The target was an RNA-binding S4 domain-containing protein from the Terrabacteria group.

Target sequence: MRLDKYLKVSRLIKRRTVAKNASDGQRVLVNDKIAKPSQTLKENDIITIHFGLKVVTVKVTTLIPPKRMDDYLMYELISEEKKS

Starting minibinder sequence: SESIEERIRRLIRIALRMAREGEEGEEDEISFYLLSQNFHHLVRESGMDRFLRGISSERLEELYRYARRRLRRRPSRSARRFYRLMRRLRRRR

The two are predicted to dock like this:
């Protein structure tokens, strides 16, 4: 699954927040490397998202979207930090 | 290979850091949304009793106060969900 599709279907980032952060220079890393929207993800990949001074790290736990949104999360929150 | 207990401890540590760092209600809606979602699903996965074994009464009270404060300052679906979950856990204990 492409990174851009994963971010949408996992609801890891809400659409409003994606649009705002794109204008603010949001940066997404996969396994510590700057990622292209077209990059293919696999299970256990680590996604790092920069929201201004906030840095959020999640692990990809599945690439299978749930039938109902509340059934399970496709990711797990690993860390949340503020840049100094 | 990571146990559910380790996942519970990690999530509680993240939540306590957010509660103590005082960034509620500003521009940090994404972090709080993720926190609320992860708590909801992890408590559902572990069950309330198993989750409660991973947190002291003092820390649970601290998160309850954080949830209440967050809901008052920035009402949202995530804030209401988190507050109701902390309230349920607090009552269960």
């Amino acid at each position: 699954m492409r990174l851009d599709k994963y971010l949408k279907v996992s609801r890891l980032i809400k659409r409003r927040t994606v649009a705002k952060n794109a204008s603010d220079g949001q940066r997404v890393l996969v396994n510590d490397k700057i990622a292209k929207p077209s990059q293919t993800l696999k299970e256990n990949d680590i996604i790092t998202i920069h929201f201004g001074l906030k840095v959020v790290t999640v692990k990809v736990t599945t690439l299978i979207p749930p039938k109902r949104m509340d059934d399970y999360l496709m990711y797990e929150l690993i860390s949340e930090e503020k840049k100094s | 290979s990571e146990s559910i207990e380790e996942r519970i401890r990690r999530l509680i540590r993240i939540a306590l850091r957010m509660a103590r760092e005082g960034e509620e209600g500003e521009e940090d809606e994404i972090s709080f949304y993720l926190l609320s979602q992860n708590f909801h699903h992890l408590v559902r996965e572990s069950g309330m009793d198993r989750f409660l074994r991973g947190i002291s009464s003092e820390r649970l009270e601290e998160l309850y106060r954080y949830a209440r404060r967050r809901l008052r300052r920035r009402p949202s679906r995530s804030a209401r969900r988190f507050y109701r979950l902390m309230r349920r856990l607090r009552r269960r204990r």

All structures and outcomes reported here were predicted by a structural model and, though plausible, have not been verified by experiment.

## Trial 1: Arg17→His

In the starting design, the first reference, Arg17 of helix 1 formed a salt bridge with the target's Glu80, hydrogen-bonded to its backbone and lay near the like-charged Lys54. With histidine there, the binder ranked far worse and could not be placed reliably on the target. Shorter and mostly uncharged, histidine probably could not replace the bonds to Glu80.

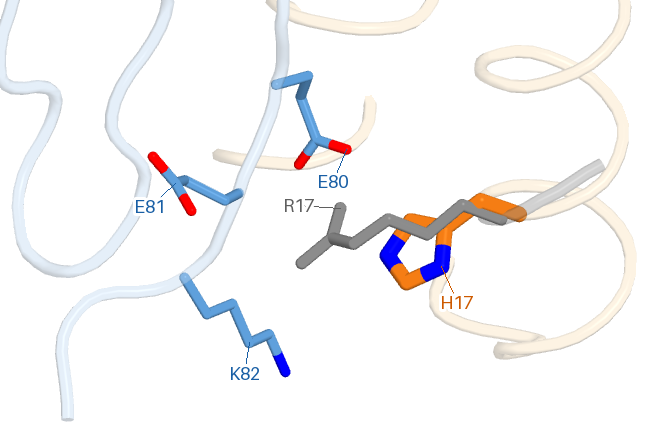
Arg17→His beside target Glu80, Glu81 and Lys82, with the old side chain in gray, the new one in orange and target residues in blue. Only one of the repeated predictions is pictured each time, with dashes for its possible hydrogen bonds; the text goes by what most predictions agree on, which may be fewer bonds.

## Trial 2: Arg7→Val

Arg7, early in helix 1, lay against the target's Glu76 and formed a salt bridge with it. By the model, the valine variant was much less likely to bind. Valine still touched Glu76 but could not pair with its charge, suggesting that a hydrophobic contact was a poor substitute for arginine here.

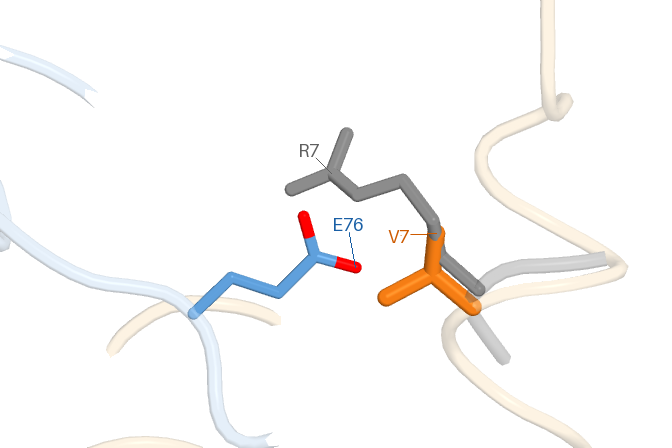
Arg7→Val beside target Glu76.

## Trial 3: Tyr33→Ala

Tyr33 in helix 2 hydrogen-bonded to the backbone of the target's Arg11 and rested against Lys14. The alanine variant ranked better and became the reference. Ala33 made no persistent contact, but the binder's Asp28 no longer lay near the like-charged target Glu80. Removing the ring may have let the helix settle more favorably.

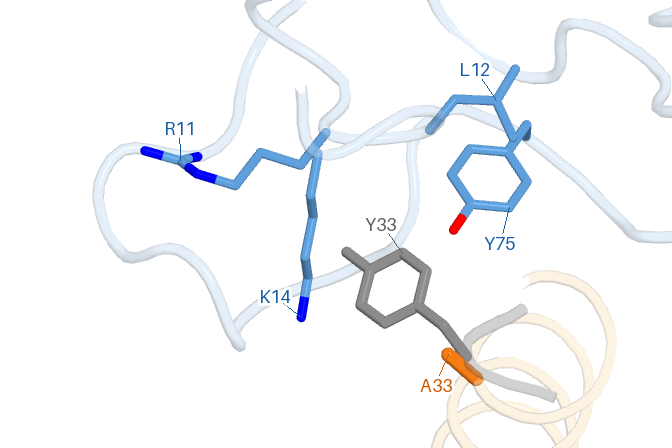
Tyr33→Ala with target Arg11, Leu12, Lys14 and Tyr75.

## Trial 4: Leu35→Tyr

Leu35 in helix 2 only grazed the target's Leu77. Tyrosine at this position ranked far worse, and the model found no dependable arrangement of the complex. So slight a contact hardly explained the loss; the larger ring may have crowded the interface or the binder's own helices.

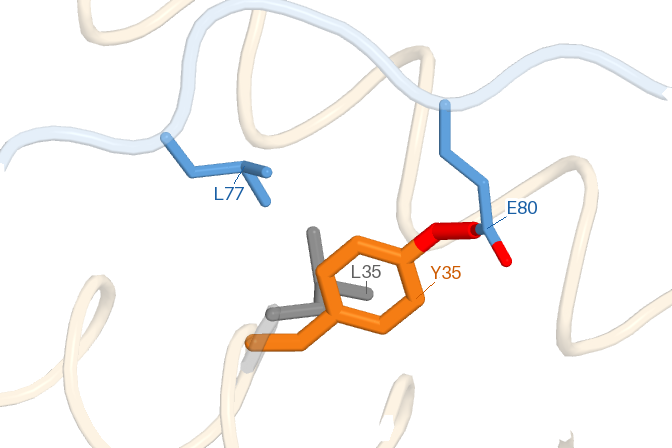
Leu35→Tyr near target Leu77 and Glu80.

## Trial 5: Gln37→Leu

Gln37 in helix 2 touched the target's Leu73 and hydrogen-bonded to Tyr75. Leucine left the ranking about the same and was not retained. It kept the Leu73 contact without the hydrogen bond, while the binder's Arg81 lost its salt bridge to target Asp70. Neither polar interaction appeared essential in this setting.

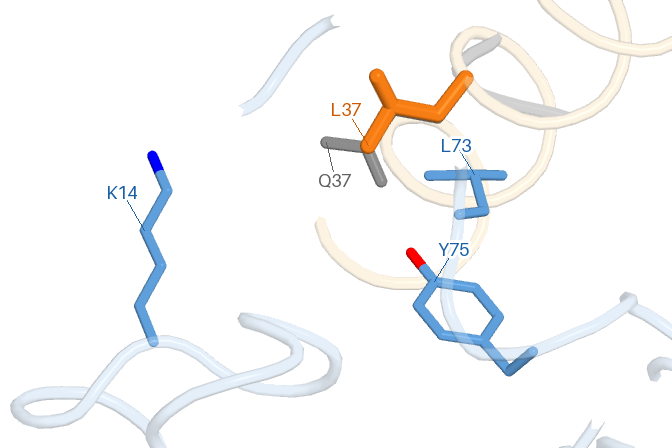
Gln37→Leu with target Lys14, Leu73 and Tyr75.

## Trial 6: Met18→Leu

Met18 in helix 1 rested against the target's Glu80. The leucine variant was predicted to be about as likely to bind as the reference, which stayed in place. Leu18 only brushed target Lys54 and Glu80. The binder's Ser31 gained a hydrogen bond to Glu80 and its Asp28 lost a salt bridge to Lys54, changes that may have offset each other.

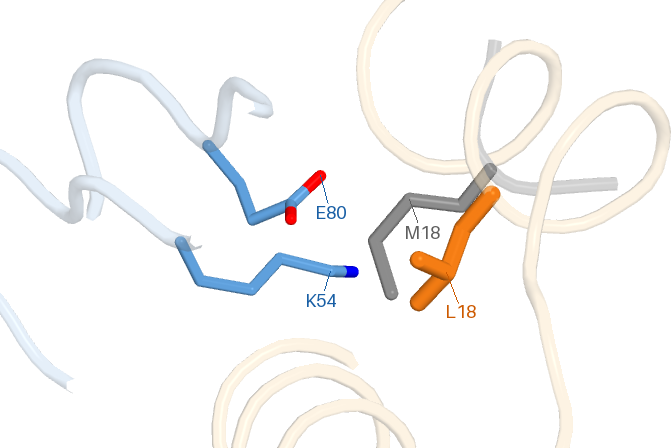
Met18→Leu near target Lys54 and Glu80.

## Trial 7: Asp28→Glu

Asp28 in helix 2 formed a salt bridge with the target's Lys54. Lengthening it to glutamate gave a design that ranked far worse. Glu28 held no lasting contact, so geometry seemed to matter as well as charge. The missing bridge was an incomplete explanation, however, since trial 6 had lost it without penalty.

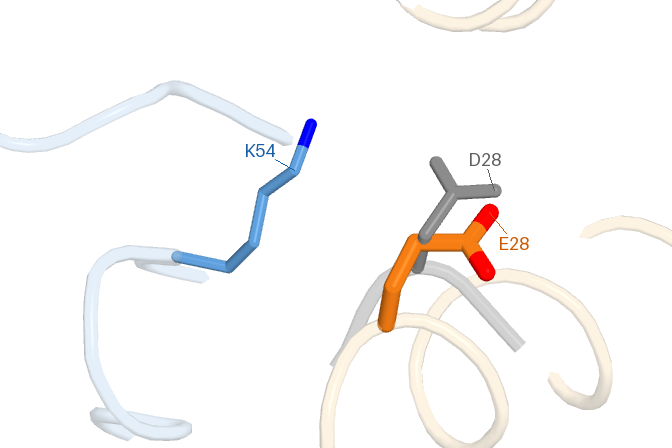
Asp28→Glu beside target Lys54.

## Trial 8: Ile14→Tyr

Ile14 in helix 1 sat against Leu77 and Ser79 on a target strand. Tyrosine made binding much less likely, by the model, and no trustworthy complex emerged. A bulky ring probably fitted poorly where the compact isoleucine had met the strand.

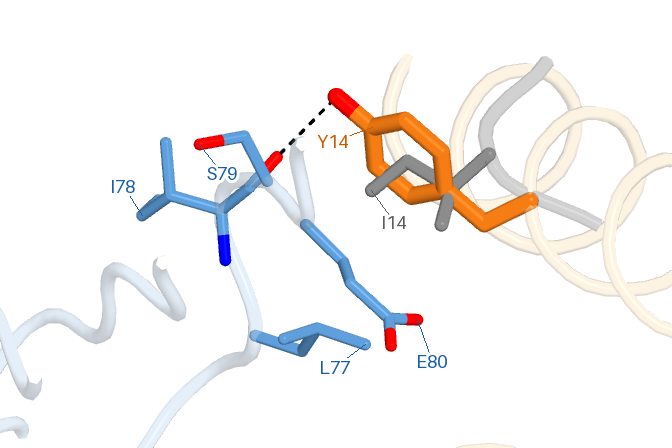
Ile14→Tyr with target Leu77, Ile78, Ser79 and Glu80.

## Trial 9: Glu23→Gly/His41→Gln

Glu23, in a binder loop, formed a salt bridge with the target's Lys82, while His41 in helix 2 contacted target Asp70, Tyr72 and Leu73. The double mutant ranked worse. Gly23 had no stable partner, and Gln41 kept Tyr72 and Leu73 but not Asp70. Elsewhere in the binder, Arg81 lost its bridge to Asp70 and Ser31 gained a hydrogen bond to target Glu80. Lost charge pairing may have contributed, but this trial could not separate the mutations.

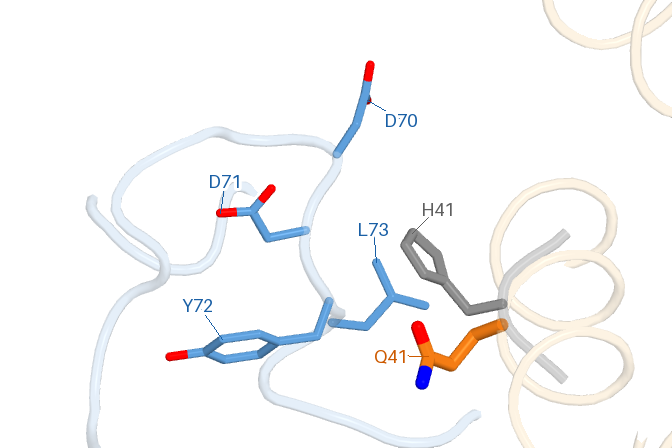
His41→Gln with target Asp70, Asp71, Tyr72 and Leu73.

## Trial 10: His40→Lys

His40 in helix 2 made only a glancing contact with the target's Asp70. The lysine variant ranked far worse, with its position on the target uncertain. The contacts did not explain this, since a positive charge near aspartate might have been expected to help.

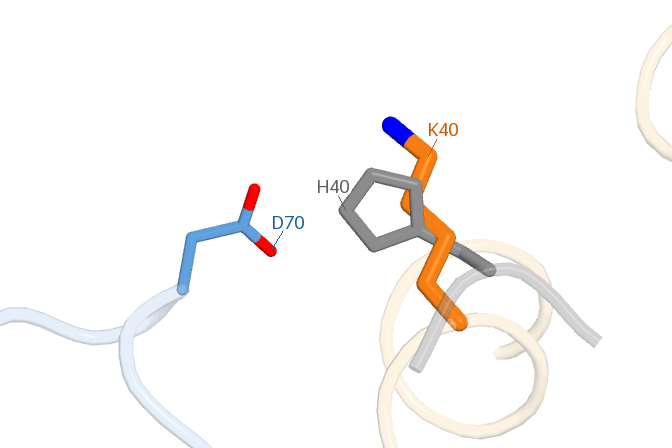
His40→Lys near target Asp70, with the variant laid onto the earlier design's pose.

## Trial 11: Arg10→Met

Arg10 in helix 1 formed a salt bridge with the target's Glu76 and leaned on Ile78. The methionine variant ranked about level with the reference and was not carried forward. Met10 contacted target Leu77 and Ile78, while the binder's Arg7 and Glu2 no longer met Glu76. Further along the binder, Ile14 reached target Glu80, Glu21 paired with target Lys82, and Arg17 approached the like-charged target Lys54. Hydrophobic contact and a shifted pose may have compensated for the lost bridges to Glu76.

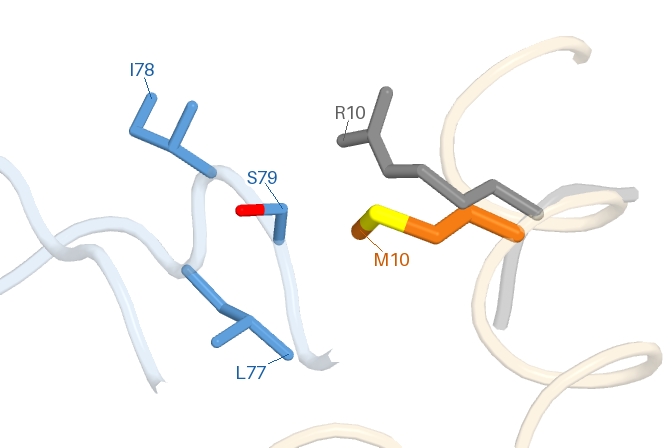
Arg10→Met with target Leu77, Ile78 and Ser79, the old binder being laid onto the new pose.

## Trial 12: Ile14→Met

The binder's Ile14, lying against target Leu77 and Ser79, was next replaced by methionine. This variant ranked far worse and yielded no reliable pose. Taken with the tyrosine result, this suggested that the site favored isoleucine's short, branched shape over hydrophobicity alone.

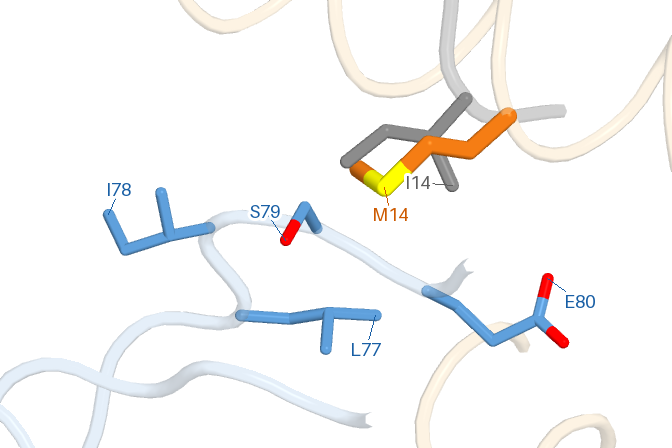
Ile14→Met with target Leu77, Ile78, Ser79 and Glu80.

## Trial 13: Glu23→Gly

The binder's loop residue Glu23, partner of the target's Lys82, was now mutated alone. The model judged the result much less likely to bind. Glycine made no lasting contact, and both the lost salt bridge and a more flexible loop may have mattered. Why the same mutation cost less alongside His41→Gln remained unclear.

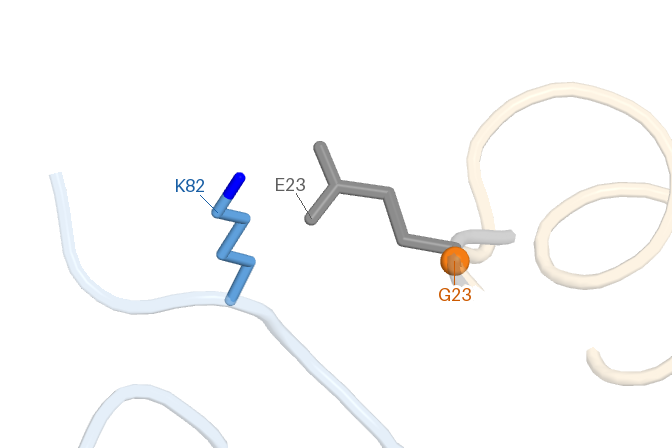
Glu23→Gly beside target Lys82.

## Trial 14: Asn38→Arg

Asn38 in helix 2 touched the target's Leu77 and hydrogen-bonded to its backbone. Arginine ranked far worse, leaving the binder without a credible placement. A long, charged side chain was probably hard to accommodate so close to this hydrophobic part of the strand.

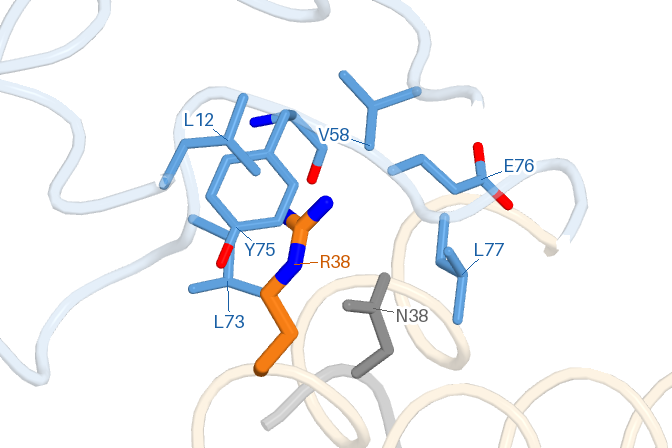
Asn38→Arg among target Leu12, Val58, Leu73, Tyr75, Glu76 and Leu77, with the variant laid onto the earlier design's pose.

## Trial 15: His41→Asn/Arg81→Ile

The binder's His41 lay against target Asp70, Tyr72 and Leu73, and its Arg81, in helix 5, formed a salt bridge with Asp70. Together, the mutations made predicted binding much less likely. Asn41 kept only Leu73, and Ile81 had no regular contact. Reduced coverage of this target loop was a plausible cause, although neither mutation was tested alone.

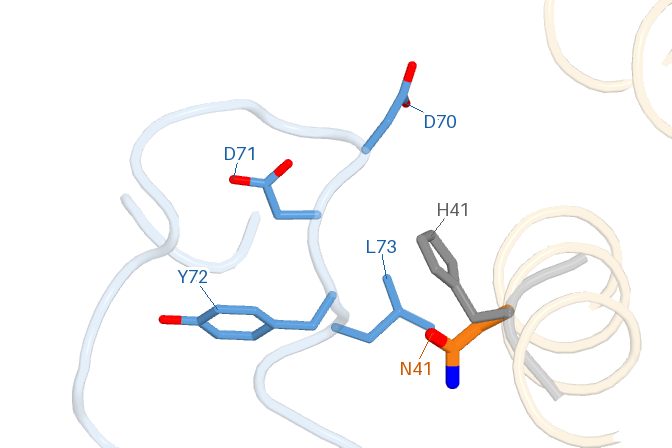
His41→Asn with target Asp70, Asp71, Tyr72 and Leu73.

## Trial 16: Glu27→Trp/Asn38→Phe

In helix 2, Glu27 contacted the target's Phe51, Gly52 and Lys54, while Asn38 touched target Leu77 and bonded to its backbone. With both made aromatic, the design ranked far worse and the model could not settle on a pose. Either ring might have obstructed the helix's approach.

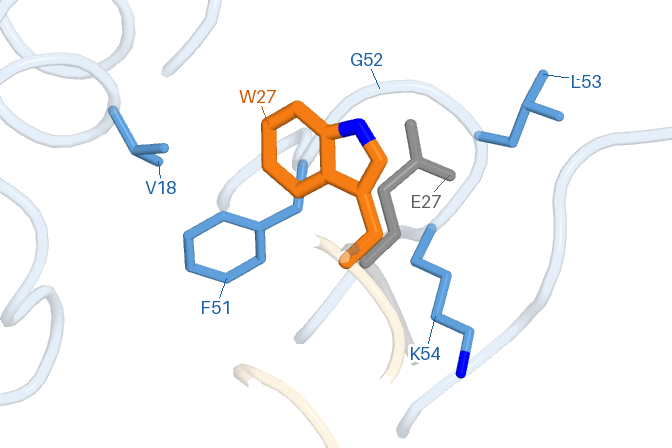
Glu27→Trp with target Val18, Phe51, Gly52, Leu53 and Lys54.

## Trial 17: Arg7→Leu

The binder's Arg7, which touched and paired with target Glu76, was changed to leucine. The variant ranked far worse, and its placement was unresolved. As with valine, loss of the charge was a likely factor. Trial 11 had tolerated losing this bridge, but it had kept the arginine and gained other contacts.

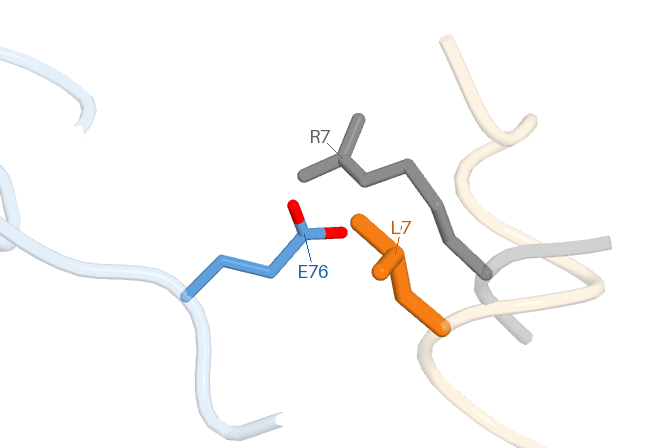
Arg7→Leu beside target Glu76.

## Trial 18: Asn38→Ser

Serine replaced the binder's Asn38, which had lain against target Leu77 and hydrogen-bonded to its backbone. By the model, this design was more likely to bind, and it became the reference, carrying Tyr33→Ala with it. Ser38 only skimmed target Leu73 and Leu77, without the hydrogen bond. The binder's Glu21 gained a salt bridge to target Lys54, and its Ser31 lost contact with target Glu80. Given the larger residues tried here, small size may have mattered more than the backbone bond.

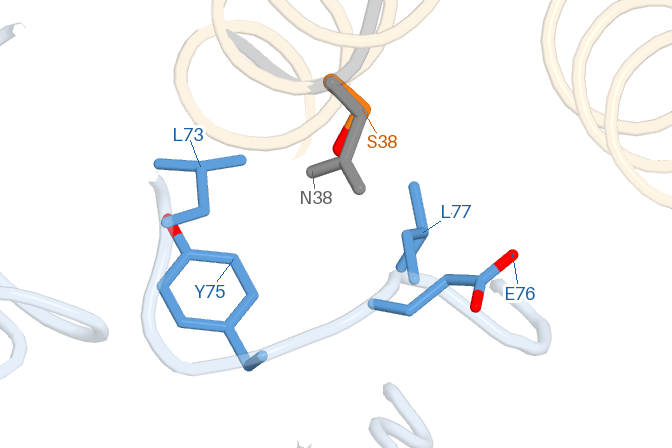
Asn38→Ser with target Leu73, Tyr75, Glu76 and Leu77.

## Trial 19: Ile30→Ala/Leu34→Ile

In helix 2, Ile30 contacted the target's Arg15, Val18 and Phe51, and Leu34 contacted the target's Leu12 and Tyr75. The double mutant ranked better and was retained. Ala30 kept only Phe51, whereas Ile34 added Phe51 and Leu77 to the earlier contacts. The binder's Asp28 also took over from Glu27 in lying against target Lys54. Less bulk at position 30 and different branching at 34 may together have seated the helix better on this hydrophobic patch, though their separate effects were unknown.

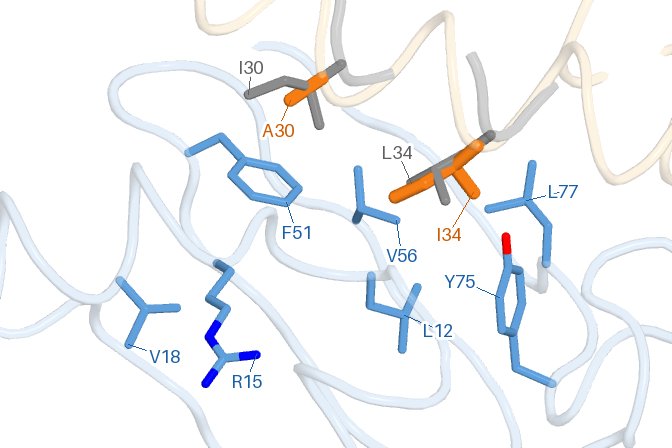
Ile30→Ala/Leu34→Ile with target Leu12, Arg15, Val18, Phe51, Val56, Tyr75 and Leu77.

## The resulting design

The best design carried Ile30→Ala/Tyr33→Ala/Leu34→Ile/Asn38→Ser, all in helix 2. It ranked far better than the starting design, and its interface was predicted with confidence.

Final sequence: SESIEERIRRLIRIALRMAREGEEGEEDEASFAILSQSFHHLVRESGMDRFLRGISSERLEELYRYARRRLRRRPSRSARRFYRLMRRLRRRR

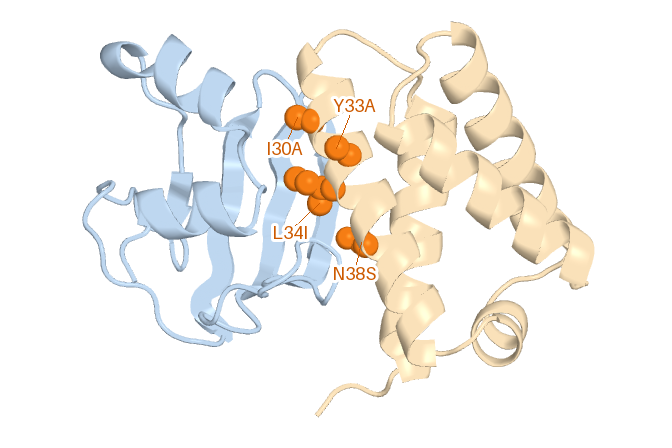
The final complex, with the target in pale blue, the binder in pale orange and side chains that differ from the start as orange spheres.

The predictions favored a compact hydrophobic center, with the binder's Ile14 on the target strand from Leu77 to Ser79 and its Ile34 against target Leu12, Phe51, Tyr75 and Leu77. Nearby binder positions were best kept small: alanine at 33, serine at 38 and, at least alongside Ile34, alanine at 30.

Around this center, the model favored complementary charges, pairing the binder's Arg7 with target Glu76, its Glu21 and Asp28 with target Lys54, and its acidic loop with target Lys82, finally through Glu24 rather than Glu23. The binder's His41, Arg44 and Arg81 covered the target loop around Asp70. Methionine at binder position 10 and leucine at 18 or 37 were tolerated without gain.

The predictions argued against bulkier residues at binder positions 14, 35 and 38, and against replacing Arg7, Arg17 or Glu23 with largely uncharged ones. Even the seemingly mild Ile14→Met, Asp28→Glu and His40→Lys were best avoided, suggesting that this target selected for side-chain length and shape as well as chemical class.